# Side-chain recognition between a minibinder and an archaeal pRiA4b Orf3-like protein

The target was a plasmid pRiA4b Orf3-like domain-containing protein from Archaea.

Target sequence: MGDKTIILDVEYLCSEEKITRRLELLEEQTLDDLHEAIIYHAFGWDDPHMYAFYMDNKSYSKNHKMEYASHPEGDGFTSEKQNSTETKLKNLKLEKKQKFLFVFDFGDDHMFSIKVKDFSETKEGTKYPTILEENGKAPEQYPDYDEE

Starting binder sequence: MKTKEERKEEFRRKILEILRKMKKGEFEEGLKEIKELFKKNGIDEELTKKFVLLLYGYRNGKYIRSVRNFVRKLVNLVQ

The predicted pose of the binder on its target:
Amino acid sequence: MGDKTIILDVEYLCSEEKITRRLELLEEQTLDDLHEAIIYHAFGWDDPHMYAFYMDNKSYSKNHKMEYASHPEGDGFTSEKQNSTETKLKNLKLEKKQKFLFVFDFGDDHMFSIKVKDFSETKEGTKYPTILEENGKAPEQYPDYDEE
Amino acid sequence: MKTKEERKEEFRRKILEILRKMKKGEFEEGLKEIKELFKKNGIDEELTKKFVLLLYGYRNGKYIRSVRNFVRKLVNLVQ
Repeated sequence: MGDKTIILDVEYLCSEEKITRRLELLEEQTLDDLHEAIIYHAFGWDDPHMYAFYMDNKSYSKNHKMEYASHPEGDGFTSEKQNSTETKLKNLKLEKKQKFLFVFDFGDDHMFSIKVKDFSETKEGTKYPTILEENGKAPEQYPDYDEE
Repeated sequence: MKTKEERKEEFRRKILEILRKMKKGEFEEGLKEIKELFKKNGIDEELTKKFVLLLYGYRNGKYIRSVRNFVRKLVNLVQ
């Protein structure tokens, strides 16, 4: 009998082409683990940035209870407590078909829709997180523009 | 009367002017000016907070591209 897993469908929102990844993570893994699985593994990008998850599916949500952020709590310009990306996936009480939003890089606004596809159990010999399916080519992290 | 494009360029120049001041050691004064400038131009409080967070790293040489692209994003919000 394996440990519990969560299967997530991830869609990149900033391209006209359909770009999706299906990931499987342990329920004991964190939102930070999910961010690494999406960015560094599934998309193959290599330049880190601040990021946040929005459990109400609204980018830059004003409902701070719904934001799980990588940036420091109480940095002198916010007095509100931030939920941490070290929160375990099992503690989010995720439900099948639930959607939430992931924003990576507050300057470039790389946005990903994440949908809970299913719950499962670990398979012997599999390292988690793992990529179950890939559709579409991941775009460059920094497309060419005129810089100012 | 200024055009929309002229207002955007003025806003961008004011941001860059404040960033230059902050680089010269007037960081806290610059943060106050950024907050006031953004409020005057109708920039959302959550966006202002994210920009301020970037600026703490920016003064130490981090997030240079992100700050540049954030400014471009903010300029496009000026109506």

All structures, and all judgments of whether a change helped, harmed or preserved binding, were computed rather than measured.

## Helix 3 and the target's Y60 and M50 loops

In silico, the binder substitution E46D lowered affinity for the target. In the starting design, this helix 3 glutamate lay against the target's K62 and H64 and hydrogen-bonded to H64. Aspartate has the same charge but is one methylene shorter, so it may have fallen short of the histidine. The variant could not be placed reliably, leaving that explanation tentative, and the starting design was retained.

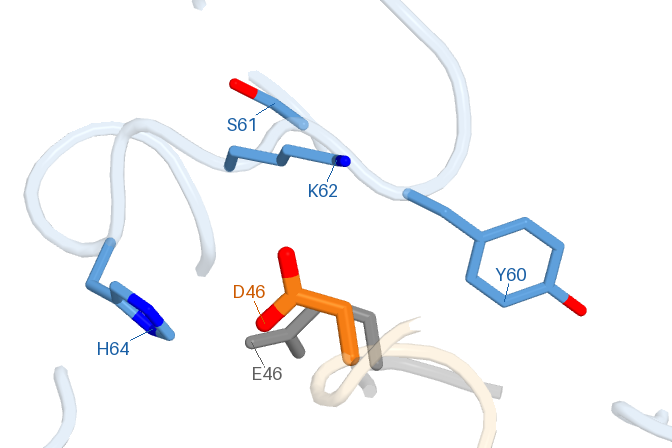
E46D, with the old side chain in gray, the new one in orange, and target residues Y60, S61, K62 and H64 in blue. Only one of the repeated predictions is pictured each time, with dashes for its possible hydrogen bonds; the text counts only contacts that most of the models share.

The binder was next altered by E46V, which tightened its predicted grip. Valine gave up H64 and rested against the target's Y60 and K62, while binder R72 gained a salt bridge to target E147. An aromatic ring and the hydrocarbon stem of a lysine plausibly suit a small nonpolar neighbor better than either acid. This became the best design so far.

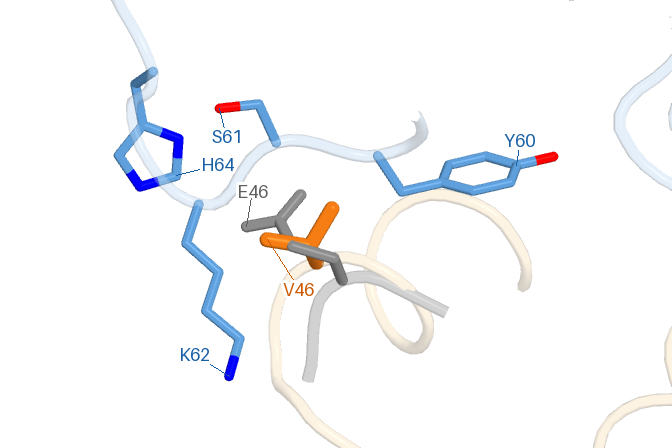
E46V beside target residues Y60, S61, K62 and H64.

For L53A, the computed binding verdict was unfavorable. Alanine still touched the target's M50, but a methyl group probably covered less of the methionine than leucine had. Binder helix 4 also lost the R72 salt bridge and the packing of F70 and K73 against target G107 and D109, respectively. Leucine stayed.

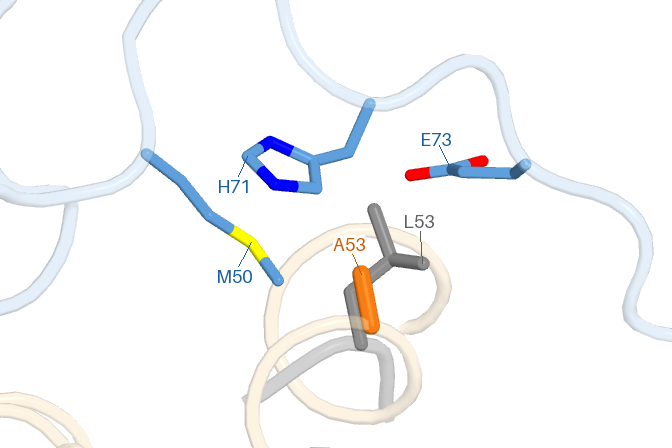
L53A with target residues M50, H71 and E73.

## Around the target's F106 loop

Modelling indicated that N69R, in binder helix 4, should raise affinity. Asparagine had lain against target G107 and hydrogen-bonded to D108. Arginine kept the G107 contact, formed a salt bridge with D108 and reached target Y145. A long cation appears well matched to this acidic surface, enough to outweigh the loss of the same helix 4 contacts that had disappeared with L53A. N69R was carried forward with E46V.

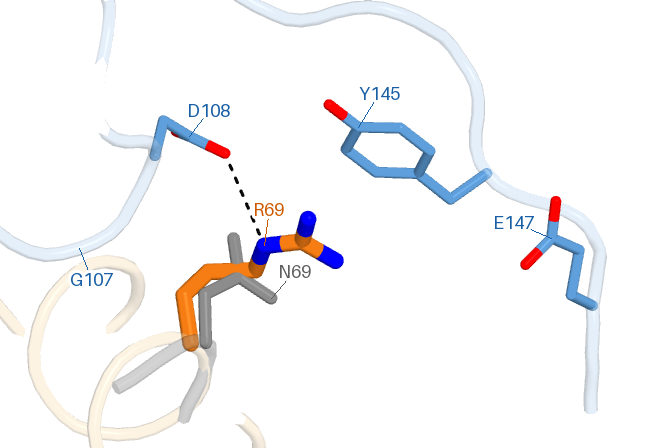
N69R among target residues G107, D108, Y145 and E147.

Changing helix 3 by L54Y loosened the binder's modelled hold. Like leucine, tyrosine contacted target M50, and it also leaned on F106 and hydrogen-bonded to that residue's backbone. Binder K49 shifted from target F77 to D75, and binder K73 regained its packing against D109. These contacts do not explain the decline, although fitting in a larger, more polar side chain may have carried a cost. The substitution was dropped.

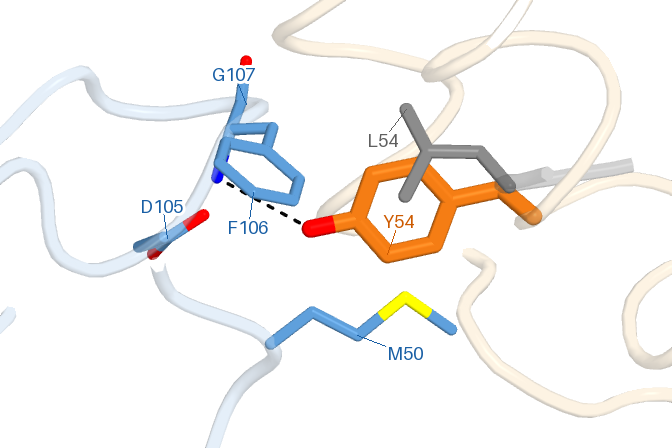
L54Y with target residues M50, D105, F106 and G107.

## The interface margins and the M50 contact

The predicted effect of D44W on binding was neutral. In the binder loop before helix 3, aspartate and tryptophan both lay against target K62. Binder K73 gained packing against D109, whereas binder V46 lost K62 and R69 lost Y145. The large indole apparently offered no net advantage, and the best design so far was unchanged.

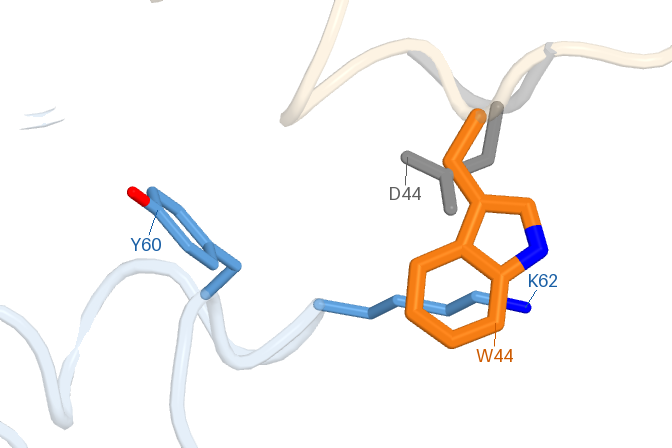
D44W near target residues Y60 and K62.

By calculation, L74V increased affinity for the target. Neither leucine nor valine at this helix 4 position made lasting contact with it. Nearby, binder R72 recovered its salt bridge to E147 and K73 its packing against D109, while binder K49 and R69 left F77 and Y145. The benefit was presumably indirect, perhaps a change in how helix 4 settled against the rest of the binder. L74V joined E46V+N69R in the best design so far, where R69 also paired with target E147.

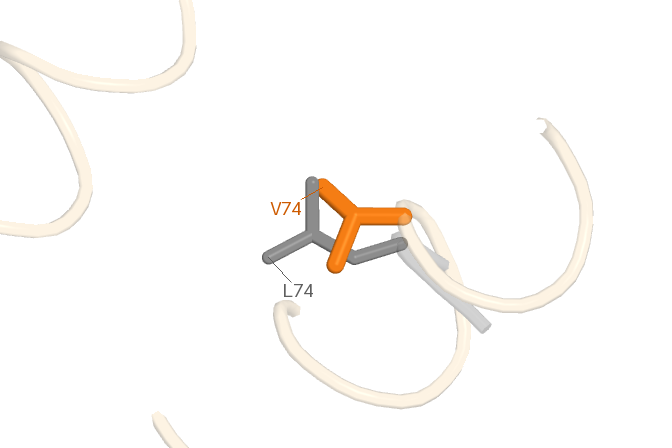
L74V in the binder, with no target residue close enough to be drawn.

With L53T, the binder's expected grip weakened. Threonine remained against target M50, but binder R69 lost its salt bridge to E147. As with alanine, the contact survived without the full benefit of leucine, suggesting that a short, partly polar side chain is a poorer cover for methionine. Leucine was kept.

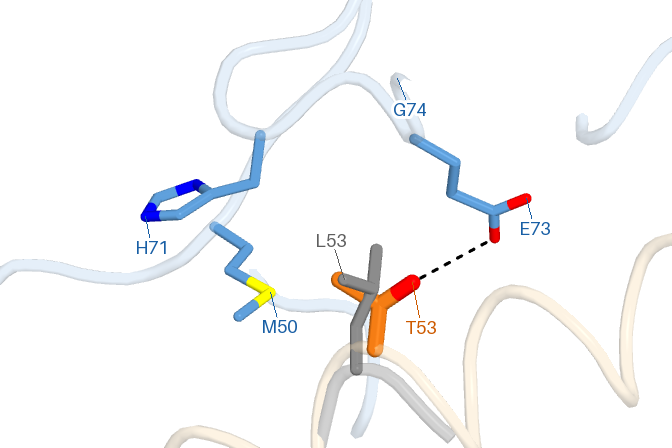
L53T with target residues M50, H71, E73 and G74.

In the case of D44A, the modelled verdict was neutral. Alanine only grazed target K62, against which aspartate had rested. Binder K49 picked up target E73, and binder R69 and R72 lost their salt bridges to E147. Since both a very large and a very small replacement were tolerated, position 44 seemed to contribute little. Aspartate remained.

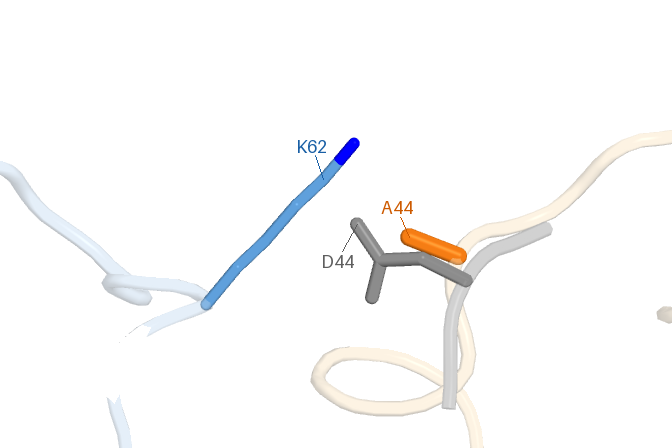
D44A beside target residue K62.

## Side chains meeting the target's F106 and Y60

In silico, F70N sharply lowered affinity. The binder's helix 4 phenylalanine had lain against target F106, and the asparagine variant yielded no dependable bound arrangement. Two phenyl rings can bury considerable nonpolar surface between them, which a small amide probably could not replace. The substitution was set aside.

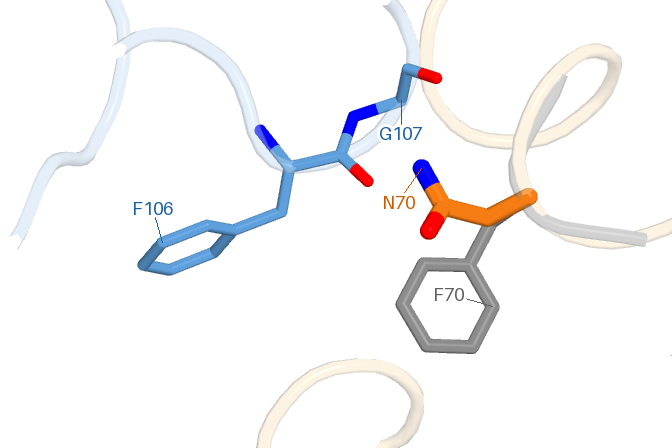
F70N laid onto the earlier design's pose, with target residues F106 and G107.

Helix 3 was then altered by K50R, and the predicted hold became far weaker. Arginine reproduced the lysine's contacts, lying against target Y60 and F106 and forming a salt bridge with E67. Elsewhere, binder T48 and K49 met F77 and binder R69 met Y145, but the salt bridges to target E147 vanished. Those had also vanished with D44A at no evident cost, so the contacts do not account for so large a drop. The broad guanidinium group may fit poorly where a slender lysine sits well, and lysine was retained.

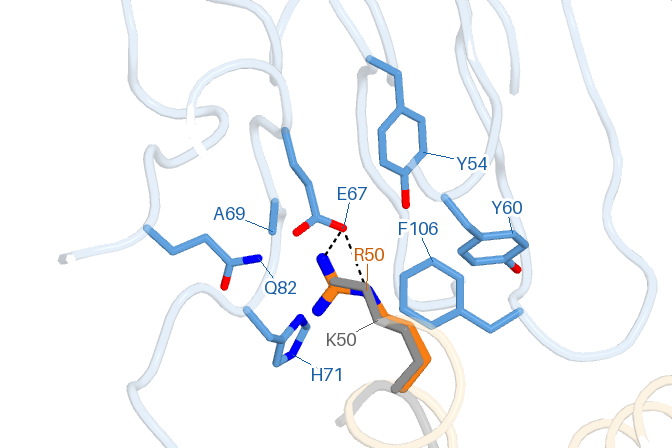
K50R among target residues including Y54, Y60, E67 and F106.

For K73I, the computed verdict was strongly unfavorable. This helix 4 lysine had hydrogen-bonded to target Y60 and the backbone of F106, and had lain along D109 while forming a salt bridge with it. No trustworthy placement emerged for the variant. An isoleucine side chain offers neither charge nor hydrogen-bond donors, a likely reason for the decline, and K73 stayed.

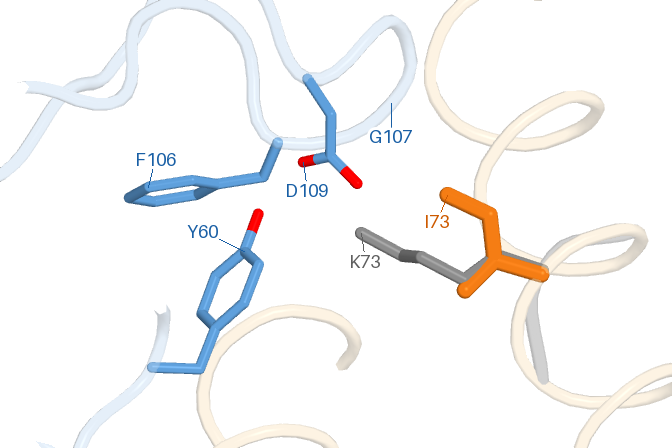
K73I laid onto the earlier design's pose, with target residues Y60, F106, G107 and D109.

## The target's D108 patch and the surroundings of M50

The calculations indicated that R69W should reduce affinity. Tryptophan kept the contact with target G107 and added Y145, but gave up arginine's salt bridges to D108 and E147. Binder V52 gained contact with target F77, and binder Y56 touched G76 and hydrogen-bonded to its backbone. Charge pairing at position 69 was apparently worth more than these additions, and arginine was kept.

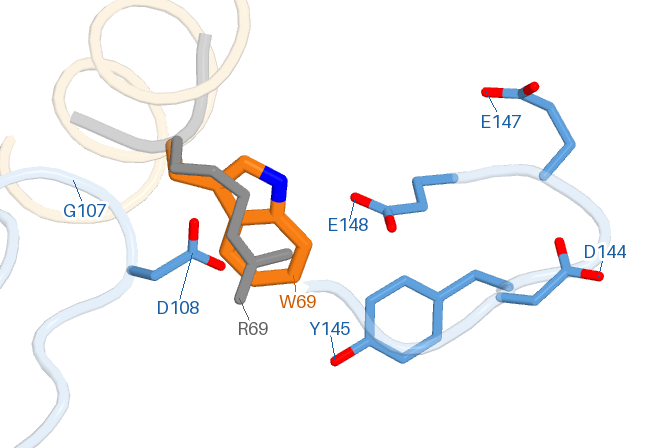
R69W among target residues including G107, D108, Y145 and E147.

Altering helix 4 by R65Y greatly loosened the modelled grip. Arginine had formed a salt bridge with target D108 and rested against Y142, whereas tyrosine found no stable partner on the target. Binder R69 also lost E147, and binder F70 lost F106. An aromatic ring seemed unable to stand in for the long cation, and the design was not carried forward.

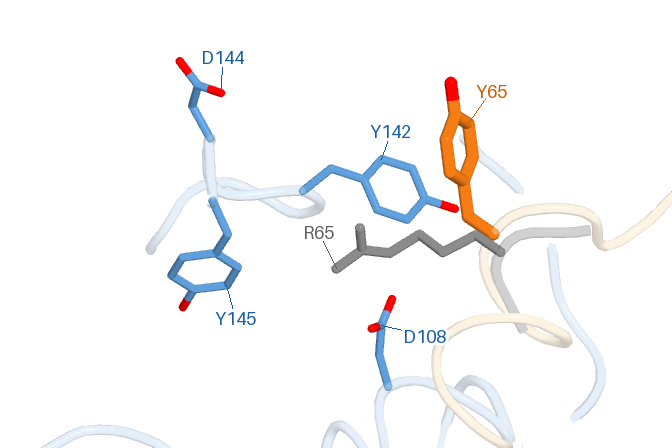
R65Y with target residues D108, Y142, D144 and Y145.

For R65T, the predicted verdict was also strongly unfavorable. Threonine held neither D108 nor Y142 of the target. Binder R69 gained packing against D108, while R72 lost its salt bridge to E147. With both a large and a small neutral residue faring badly, arginine's combination of charge and reach was probably what mattered, and it remained in place.

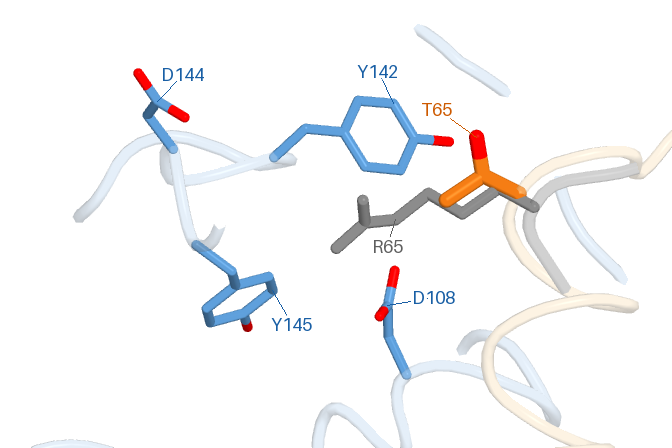
R65T with target residues D108, Y142, D144 and Y145.

In the model, L53K reduced affinity by a large margin. Lysine kept leucine's contact with target M50 and extended to P72, while binder R69 and R72 both lost their salt bridges to E147. Length alone was evidently insufficient, and placing a charge beside the methionine may have been costly despite the acidic target residues nearby. Leucine was retained.

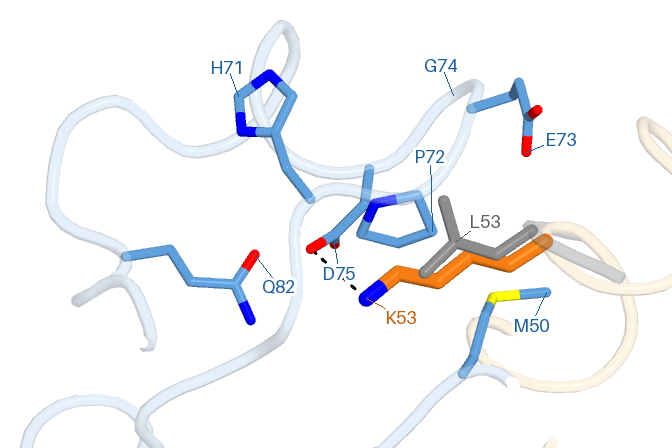
L53K among target residues including M50, H71, P72, E73 and D75.

## The assembled interface

The best design overall carried E46V+N69R+L74V. It had a confidently modelled interface and was predicted to bind far better than the starting design.

Final binder sequence: MKTKEERKEEFRRKILEILRKMKKGEFEEGLKEIKELFKKNGIDEVLTKKFVLLLYGYRNGKYIRSVRRFVRKVVNLVQ

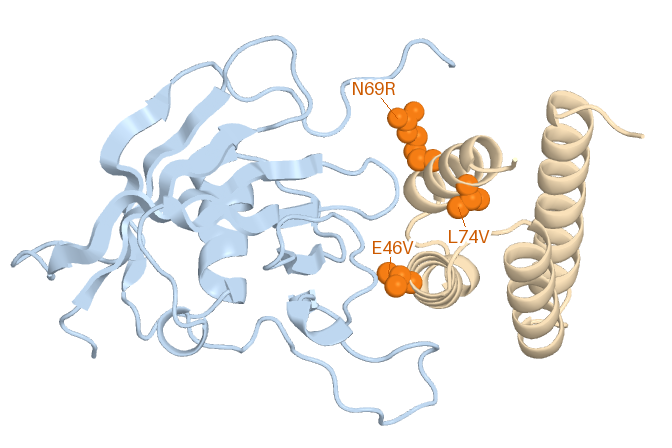
The whole final complex, with the target in pale blue, the binder in pale orange, and side chains that differ from the start as orange spheres.

The predictions favored a binder whose helix 4 presented positive charges to the target's acidic loops: arginine at 65 for D108, arginine at 69 for D108 and E147, and lysine at 73 for D109, Y60 and the F106 backbone. Among these charges, phenylalanine at 70 supplied an aromatic partner for target F106. Binder S66 hydrogen-bonded to H49 and D105, and binder R72 paired with E147, though neither position was varied.

Along helix 3, the predictions favored nonpolar side chains of moderate size: valine at 46 against target Y60 and K62, and leucines at 53 and 54 against M50. Position 50 was better served by lysine than by arginine in its pairing with target E67. Away from direct contact, valine was preferred to leucine at 74, while loop position 44 tolerated very different sizes.

The changes to avoid, by these predictions, were removing the charge at binder positions 65, 69 or 73, replacing the ring at 70 with a small polar group, shrinking or charging 53, and introducing aspartate at 46, arginine at 50 or tyrosine at 54. Keeping or adding contacts did not by itself ensure better predicted binding.